Researcher: A tyrosine on one of the target's helices meets a histidine and a leucine from our 67-residue minibinder. The target is a putative antitoxin component of a toxin-antitoxin system from Betaproteobacteria.

Target sequence: MTSKKSTGAAKPGPQSLFRYSDTAKPTVARAKERQASAFAASSNSGRKYFEAMFRYAPLERVELVKAGVPAQMAVTVAKAMGVSKDSLYQTLGLPRATIDRKLKDGKALSRDESSRVLGIARLVGQAQAIIDESGEPAGFNAAQWVGQWLAQPVGALGGRTPGELMDTAEGQAIVSNLLDRAVSGAYS

Starting binder, our first reference: MNKKIKKEIKKMLKIAEKRAKKDKSPKMKKLLLTLKHRAGGFELAEDFGIDPKSHVKFMKNWLEKNL

Co-folded model of the target and the binder:
């Protein structure tokens, strides 16, 4: 009898599925698996809106900020991203009582608030554009992917999540650059 | 539930696009840009089944002042 190895290891039976799910820390392969799962759950809803948000020229985005974004867009963007409105408020540094009052009154967001909402909408459109240019299968849900990705700690941020940086214009610029590397690096 | 306002937004887009062909002023460009974005936001709310009552209230007030 060799040291139990043949009897102990001989039959990787049905138990393989249990051990397969048991110890996962995120890896590059698992990040791709979750991205593929998001494809399976995907919807084309919102693609046109978010693509436009990415394609606006910088001066056009400035004009939209100055005009003010309807407060309901924060709720709508949150829904598209698969996050609660309160989670989006926290991510963008939007004061809940102020935004909820503007919702009730049918008002626009302030310039700072509008800039932050337009910025996260643009980030979704950026993710969509990168994936479209890569030739990935139709059905990728960029909004839901970004919603999940913003919550993931990243080594390049010293273990912070990208979502922690979304409440300033400077932070949003950092996250936008990080997104380019995160999505493009998977192919290169 | 918002067929009336959707129809009105579509009508206003057509009017604004026609005027923008003749009026190239910065004011007209900003108006068209803003109207297109806000119409897109209304469509997004519909796509996700969100009751757009706050957006409708905003759009009615805004359209009255600008068109």

Modeller: That is the target's Y49, which touches binder L44 and hydrogen-bonds to H37, both on the binder's second helix. Every structure and outcome here is a computed prediction, not an assay result.

Researcher: What do A45I and D47E do together on that helix?

Modeller: They give a predicted gain. A45 only grazes the target's Q72 and T76, while the larger isoleucine rests against both. D47 touches target S45, whereas the longer E47 hydrogen-bonds to the backbone of target N44, S45 and G46. Binder E43 also gains a salt bridge to target K48. Neither mutation can take sole credit, and both enter the reference.

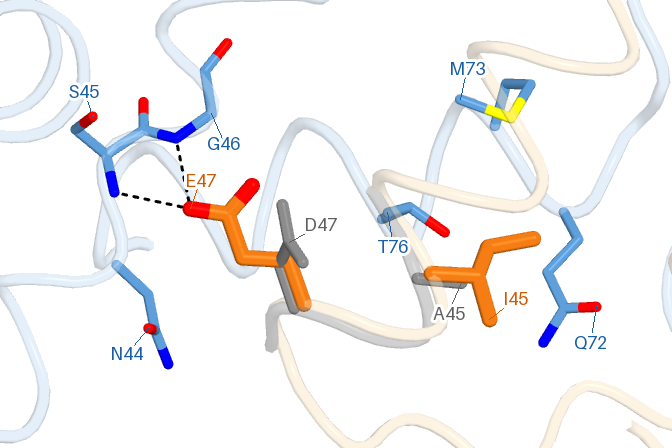
A45I and D47E by target N44, S45, G46, Q72, M73 and T76, with old side chains gray, new ones orange and target residues blue. In every panel, a dashed line is a polar contact in that particular model; only those that persist from model to model count as bonds in the text.

Researcher: And G41A, a turn earlier?

Modeller: Predicted affinity decreases. The added methyl meets target M73, which glycine hardly reaches, but the E43 salt bridge and E47's hold on target N44 disappear. Even this little bulk may shift the helix.

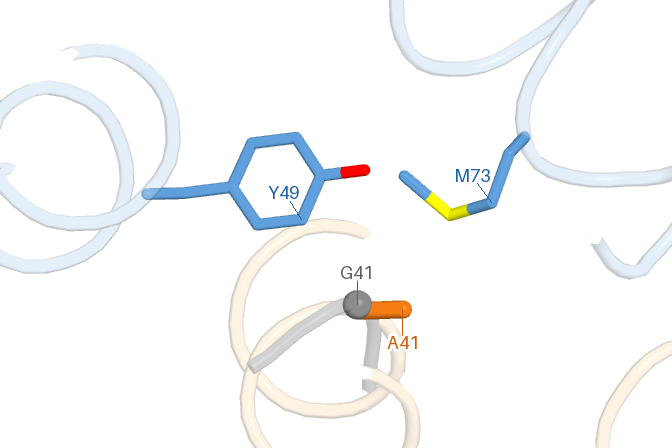
G41A beside target Y49 and M73.

Researcher: What about H37F?

Modeller: It is expected to hurt. Phenylalanine keeps the target's M53, L64 and V69 and adds Y56 and L118, but loses Y49, hydrogen bond included. The E43 salt bridge goes too. Extra hydrophobic contact apparently fails to repay those polar losses.

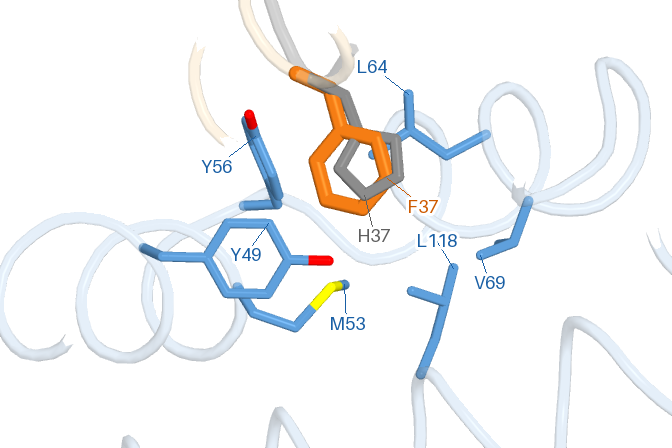
H37F among target Y49, M53, Y56, L64, V69 and L118.

Researcher: H37W, then?

Modeller: That is a predicted loss as well. Tryptophan reaches target Y56 and L118 but leaves Y49 and V69, and the E43 salt bridge again breaks. Its ring can donate a hydrogen bond, yet makes none to the target here.

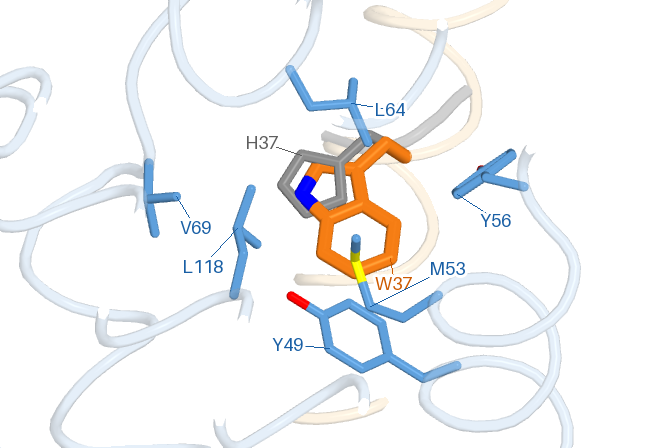
H37W among target Y49, M53, Y56, L64, V69 and L118.

Researcher: How does I45D fare with F58W, on the third helix?

Modeller: The pair is predicted to destabilize the complex greatly. D45 hydrogen-bonds to target Q72 and T76, but partly burying a charge may be costly. F58 lies against target P70, G106, K107 and A108, whereas W58 finds no lasting contact. Binder R38 also loses its hydrogen bonds to the target backbone. Either mutation could be responsible.

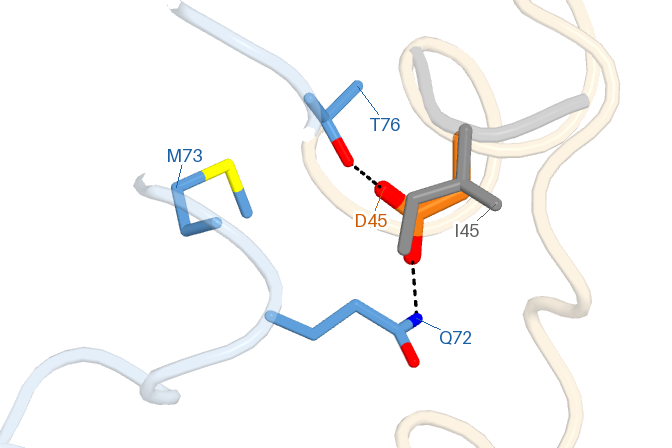
I45D beside target Q72, M73 and T76.

Researcher: And K53I, on the third helix too?

Modeller: Predicted affinity decreases sharply. The lysine only brushes target Q72, and isoleucine has no stable partner. The E43 salt bridge and E47's hydrogen bond to target N44 vanish, but the local contacts don't explain so large an effect.

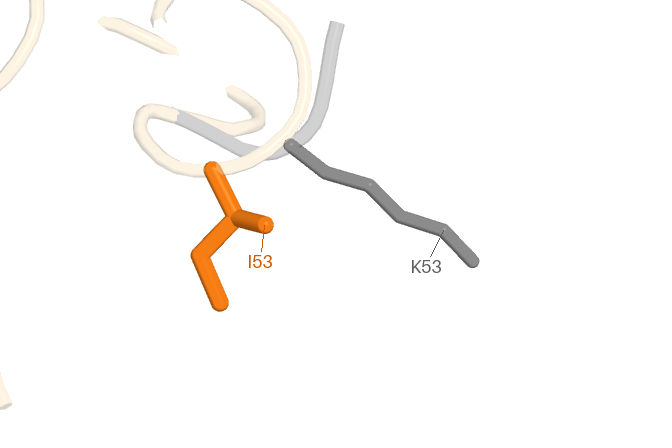
K53I with the old binder laid onto the new pose, and no target residue near enough to draw.

Researcher: Suppose we combine H37I and I45N.

Modeller: That brings a large predicted loss. The binder cannot be placed reliably, so the new contacts are unknown. The variant removes both the histidine that bonds to target Y49 and the isoleucine covering target Q72 and T76, and their effects can't be separated.

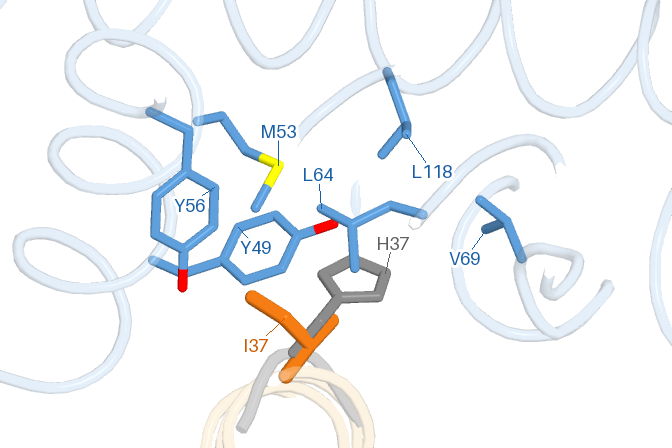
H37I with target Y49, M53, Y56, L64, V69 and L118.

Researcher: What happens with G40M, on the second helix?

Modeller: Predicted affinity is essentially unchanged. Glycine scarcely meets target Y49, while methionine reaches target K48 and A52. Binder L44 loses target F50, so the changes may cancel. The reference keeps glycine.

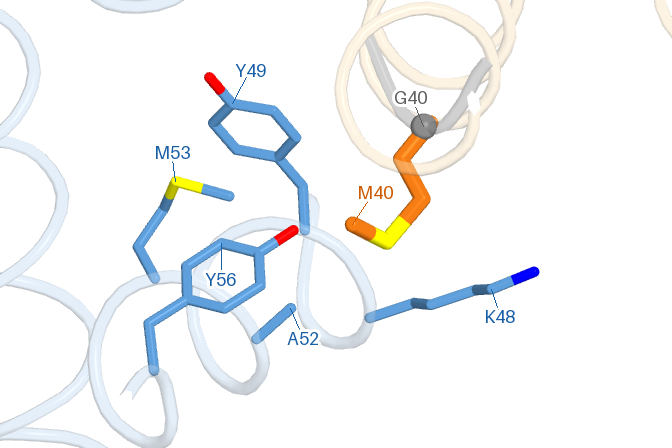
G40M near target K48, Y49, A52, M53 and Y56.

Researcher: And H55Y, on the third?

Modeller: It is expected neither to help nor to hurt. Tyrosine keeps histidine's contacts with target P70 and Q72 and adds M73, while binder S54 loses a hydrogen bond to Q72. Either ring seems to fit, and histidine stays.

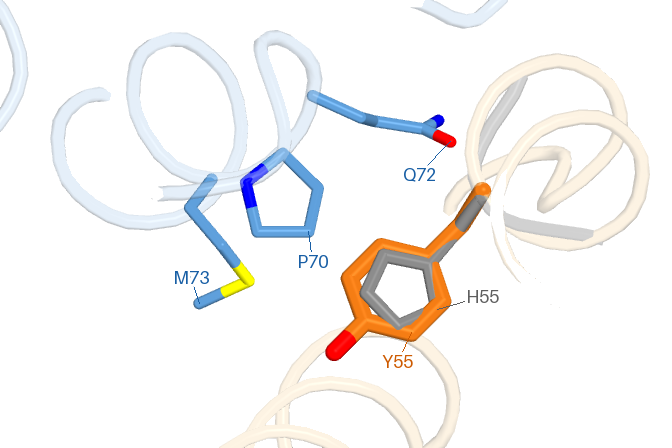
H55Y against target P70, Q72 and M73.

Researcher: Back on the second helix, what does R38Y do?

Modeller: It is predicted to stabilize the complex. Like arginine, tyrosine hydrogen-bonds to the backbone of target A67 and G68 and lies on P70. The differences appear elsewhere: binder I45 and H55 now reach target M73, and H37 moves its hydrogen bond from target Y49 to Y56. The stiffer, uncharged side chain may seat the helix better. Y38 joins the reference.

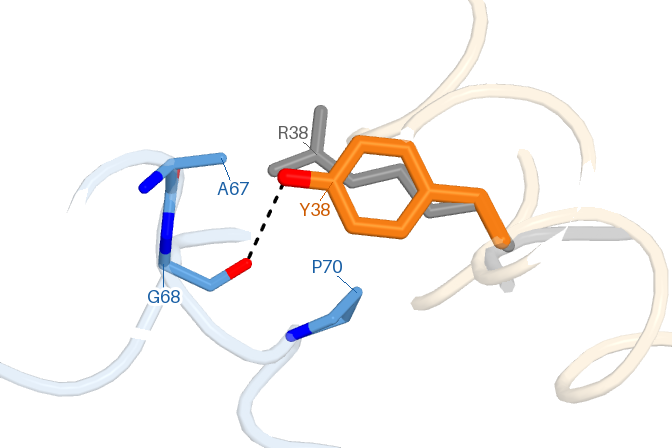
R38Y beside target A67, G68 and P70.

Researcher: How does H37F behave with Y38 present?

Modeller: This time there is no appreciable predicted change. Phenylalanine gives up the hydrogen bond to target Y56 but packs against that ring, V69 and L118, while keeping M53 and L64. The E43 salt bridge survives, which may be why the earlier penalty is absent. The reference retains H37.

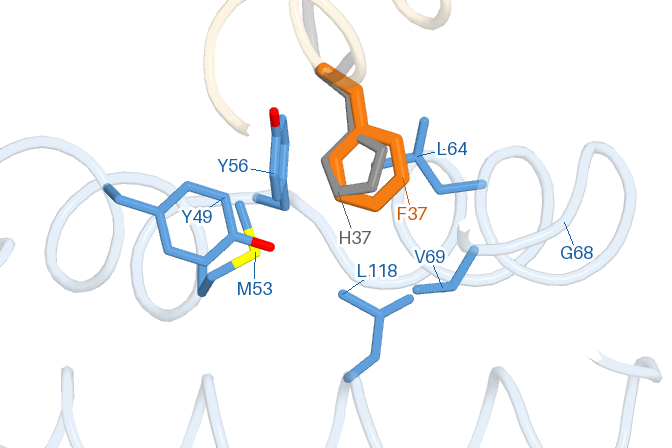
H37F near target Y49, M53, Y56, L64, G68, V69 and L118.

Researcher: What about F48N, at the end of that helix?

Modeller: Predicted affinity holds about level. Asparagine loses phenylalanine's contacts with target N44 and S45 but stays on K79 and A80, with a new backbone hydrogen bond to K79. Binder E47 loosens its grip a little. The ring looks dispensable, though the reference is unchanged.

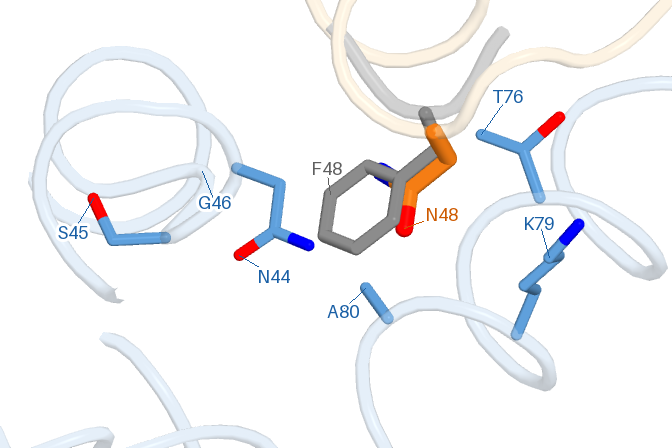
F48N near target N44, S45, G46, T76, K79 and A80.

Researcher: And S54M, on the third helix?

Modeller: The result is a predicted loss. Serine sits against target Q72 and L103, with hydrogen bonds involving its own backbone at Q72 and the target's backbone at L103. Methionine loses all of this and touches target G106 instead. The spot probably suits a small polar residue.

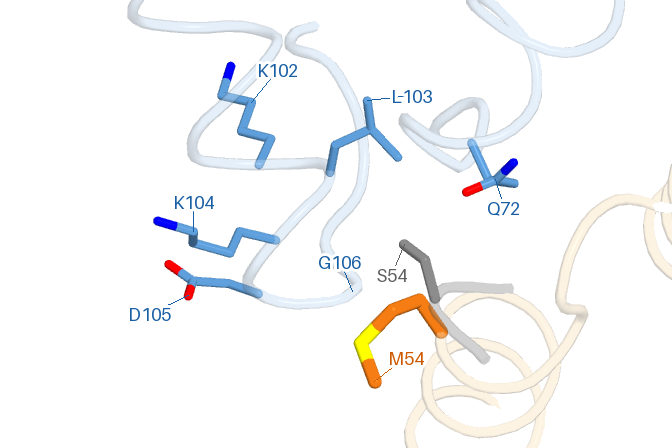
S54M near target Q72 and K102 through G106.

Researcher: What if S54M comes with I50A, in the preceding loop?

Modeller: That variant is also expected to hurt. Alanine abandons isoleucine's contacts with target T76 and K79 and merely skims Q72. M54 touches target D105 and G106, which binder K57 loses. Since S54M is unfavorable alone, the cost of I50A is unclear.

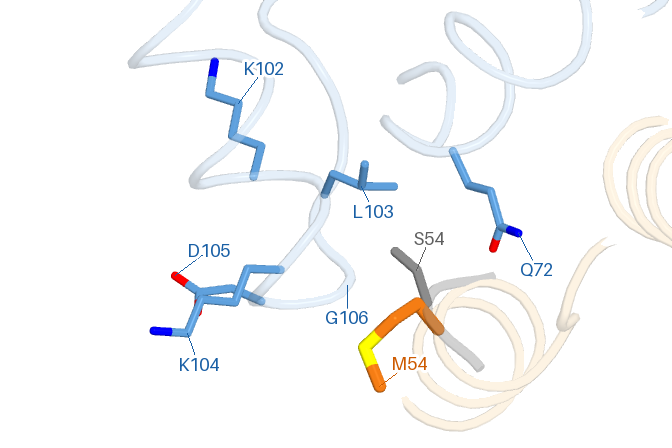
S54M, in the variant with I50A, near target Q72 and K102 through G106.

Researcher: And H37F together with F48N?

Modeller: Predicted affinity stays much the same. F37 again trades the hydrogen bond to target Y56 for wider hydrophobic contact, and N48 again bonds through its backbone to target K79. Each behaves much as it does alone in this reference, so neither is carried forward.

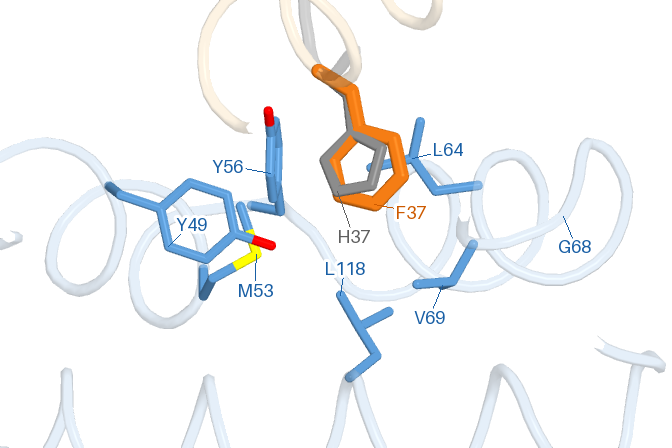
H37F, in the variant with F48N, near target Y49, M53, Y56, L64, G68, V69 and L118.

Researcher: Which design comes out best overall?

Modeller: The one carrying R38Y, A45I and D47E, with a confidently modelled interface and a large predicted gain over the start.

Final binder: MNKKIKKEIKKMLKIAEKRAKKDKSPKMKKLLLTLKHYAGGFELIEEFGIDPKSHVKFMKNWLEKNL

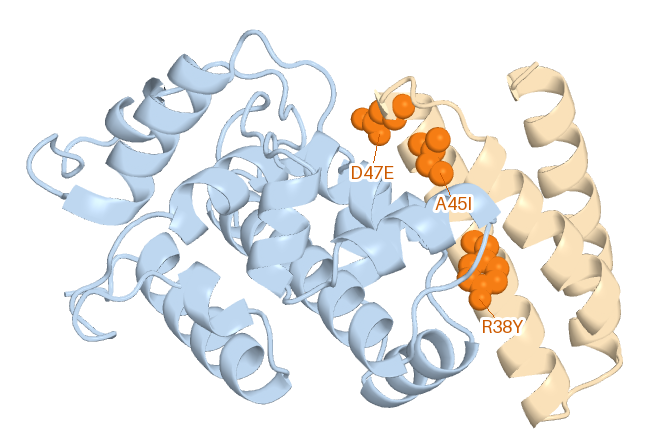
The whole final complex, with the target pale blue, the binder pale orange and side chains that differ from the start as orange spheres.

Researcher: So what does this target want from a binder?

Modeller: The predictions favor tyrosine at binder position 38, against the target's A67 to P70, and the pairing of I45 on target Q72, M73 and T76 with E47 along the backbone of target N44 to G46. Binder L33, L44, I50 and F58 supply hydrophobic contact, while K30 and E43 form salt bridges with target E63 and K48. Position 37 suits histidine, or phenylalanine once Y38 is present, and positions 40, 48 and 55 tolerate the alternatives tried.

The predictions also favor keeping glycine at 41, lysine at 53 and serine at 54. They argue against tryptophan at 37, at least alongside R38, and against the combinations I45D with F58W and H37I with I45N. Added bulk looks unhelpful when it displaces the hydrogen bonds and salt bridges already in place.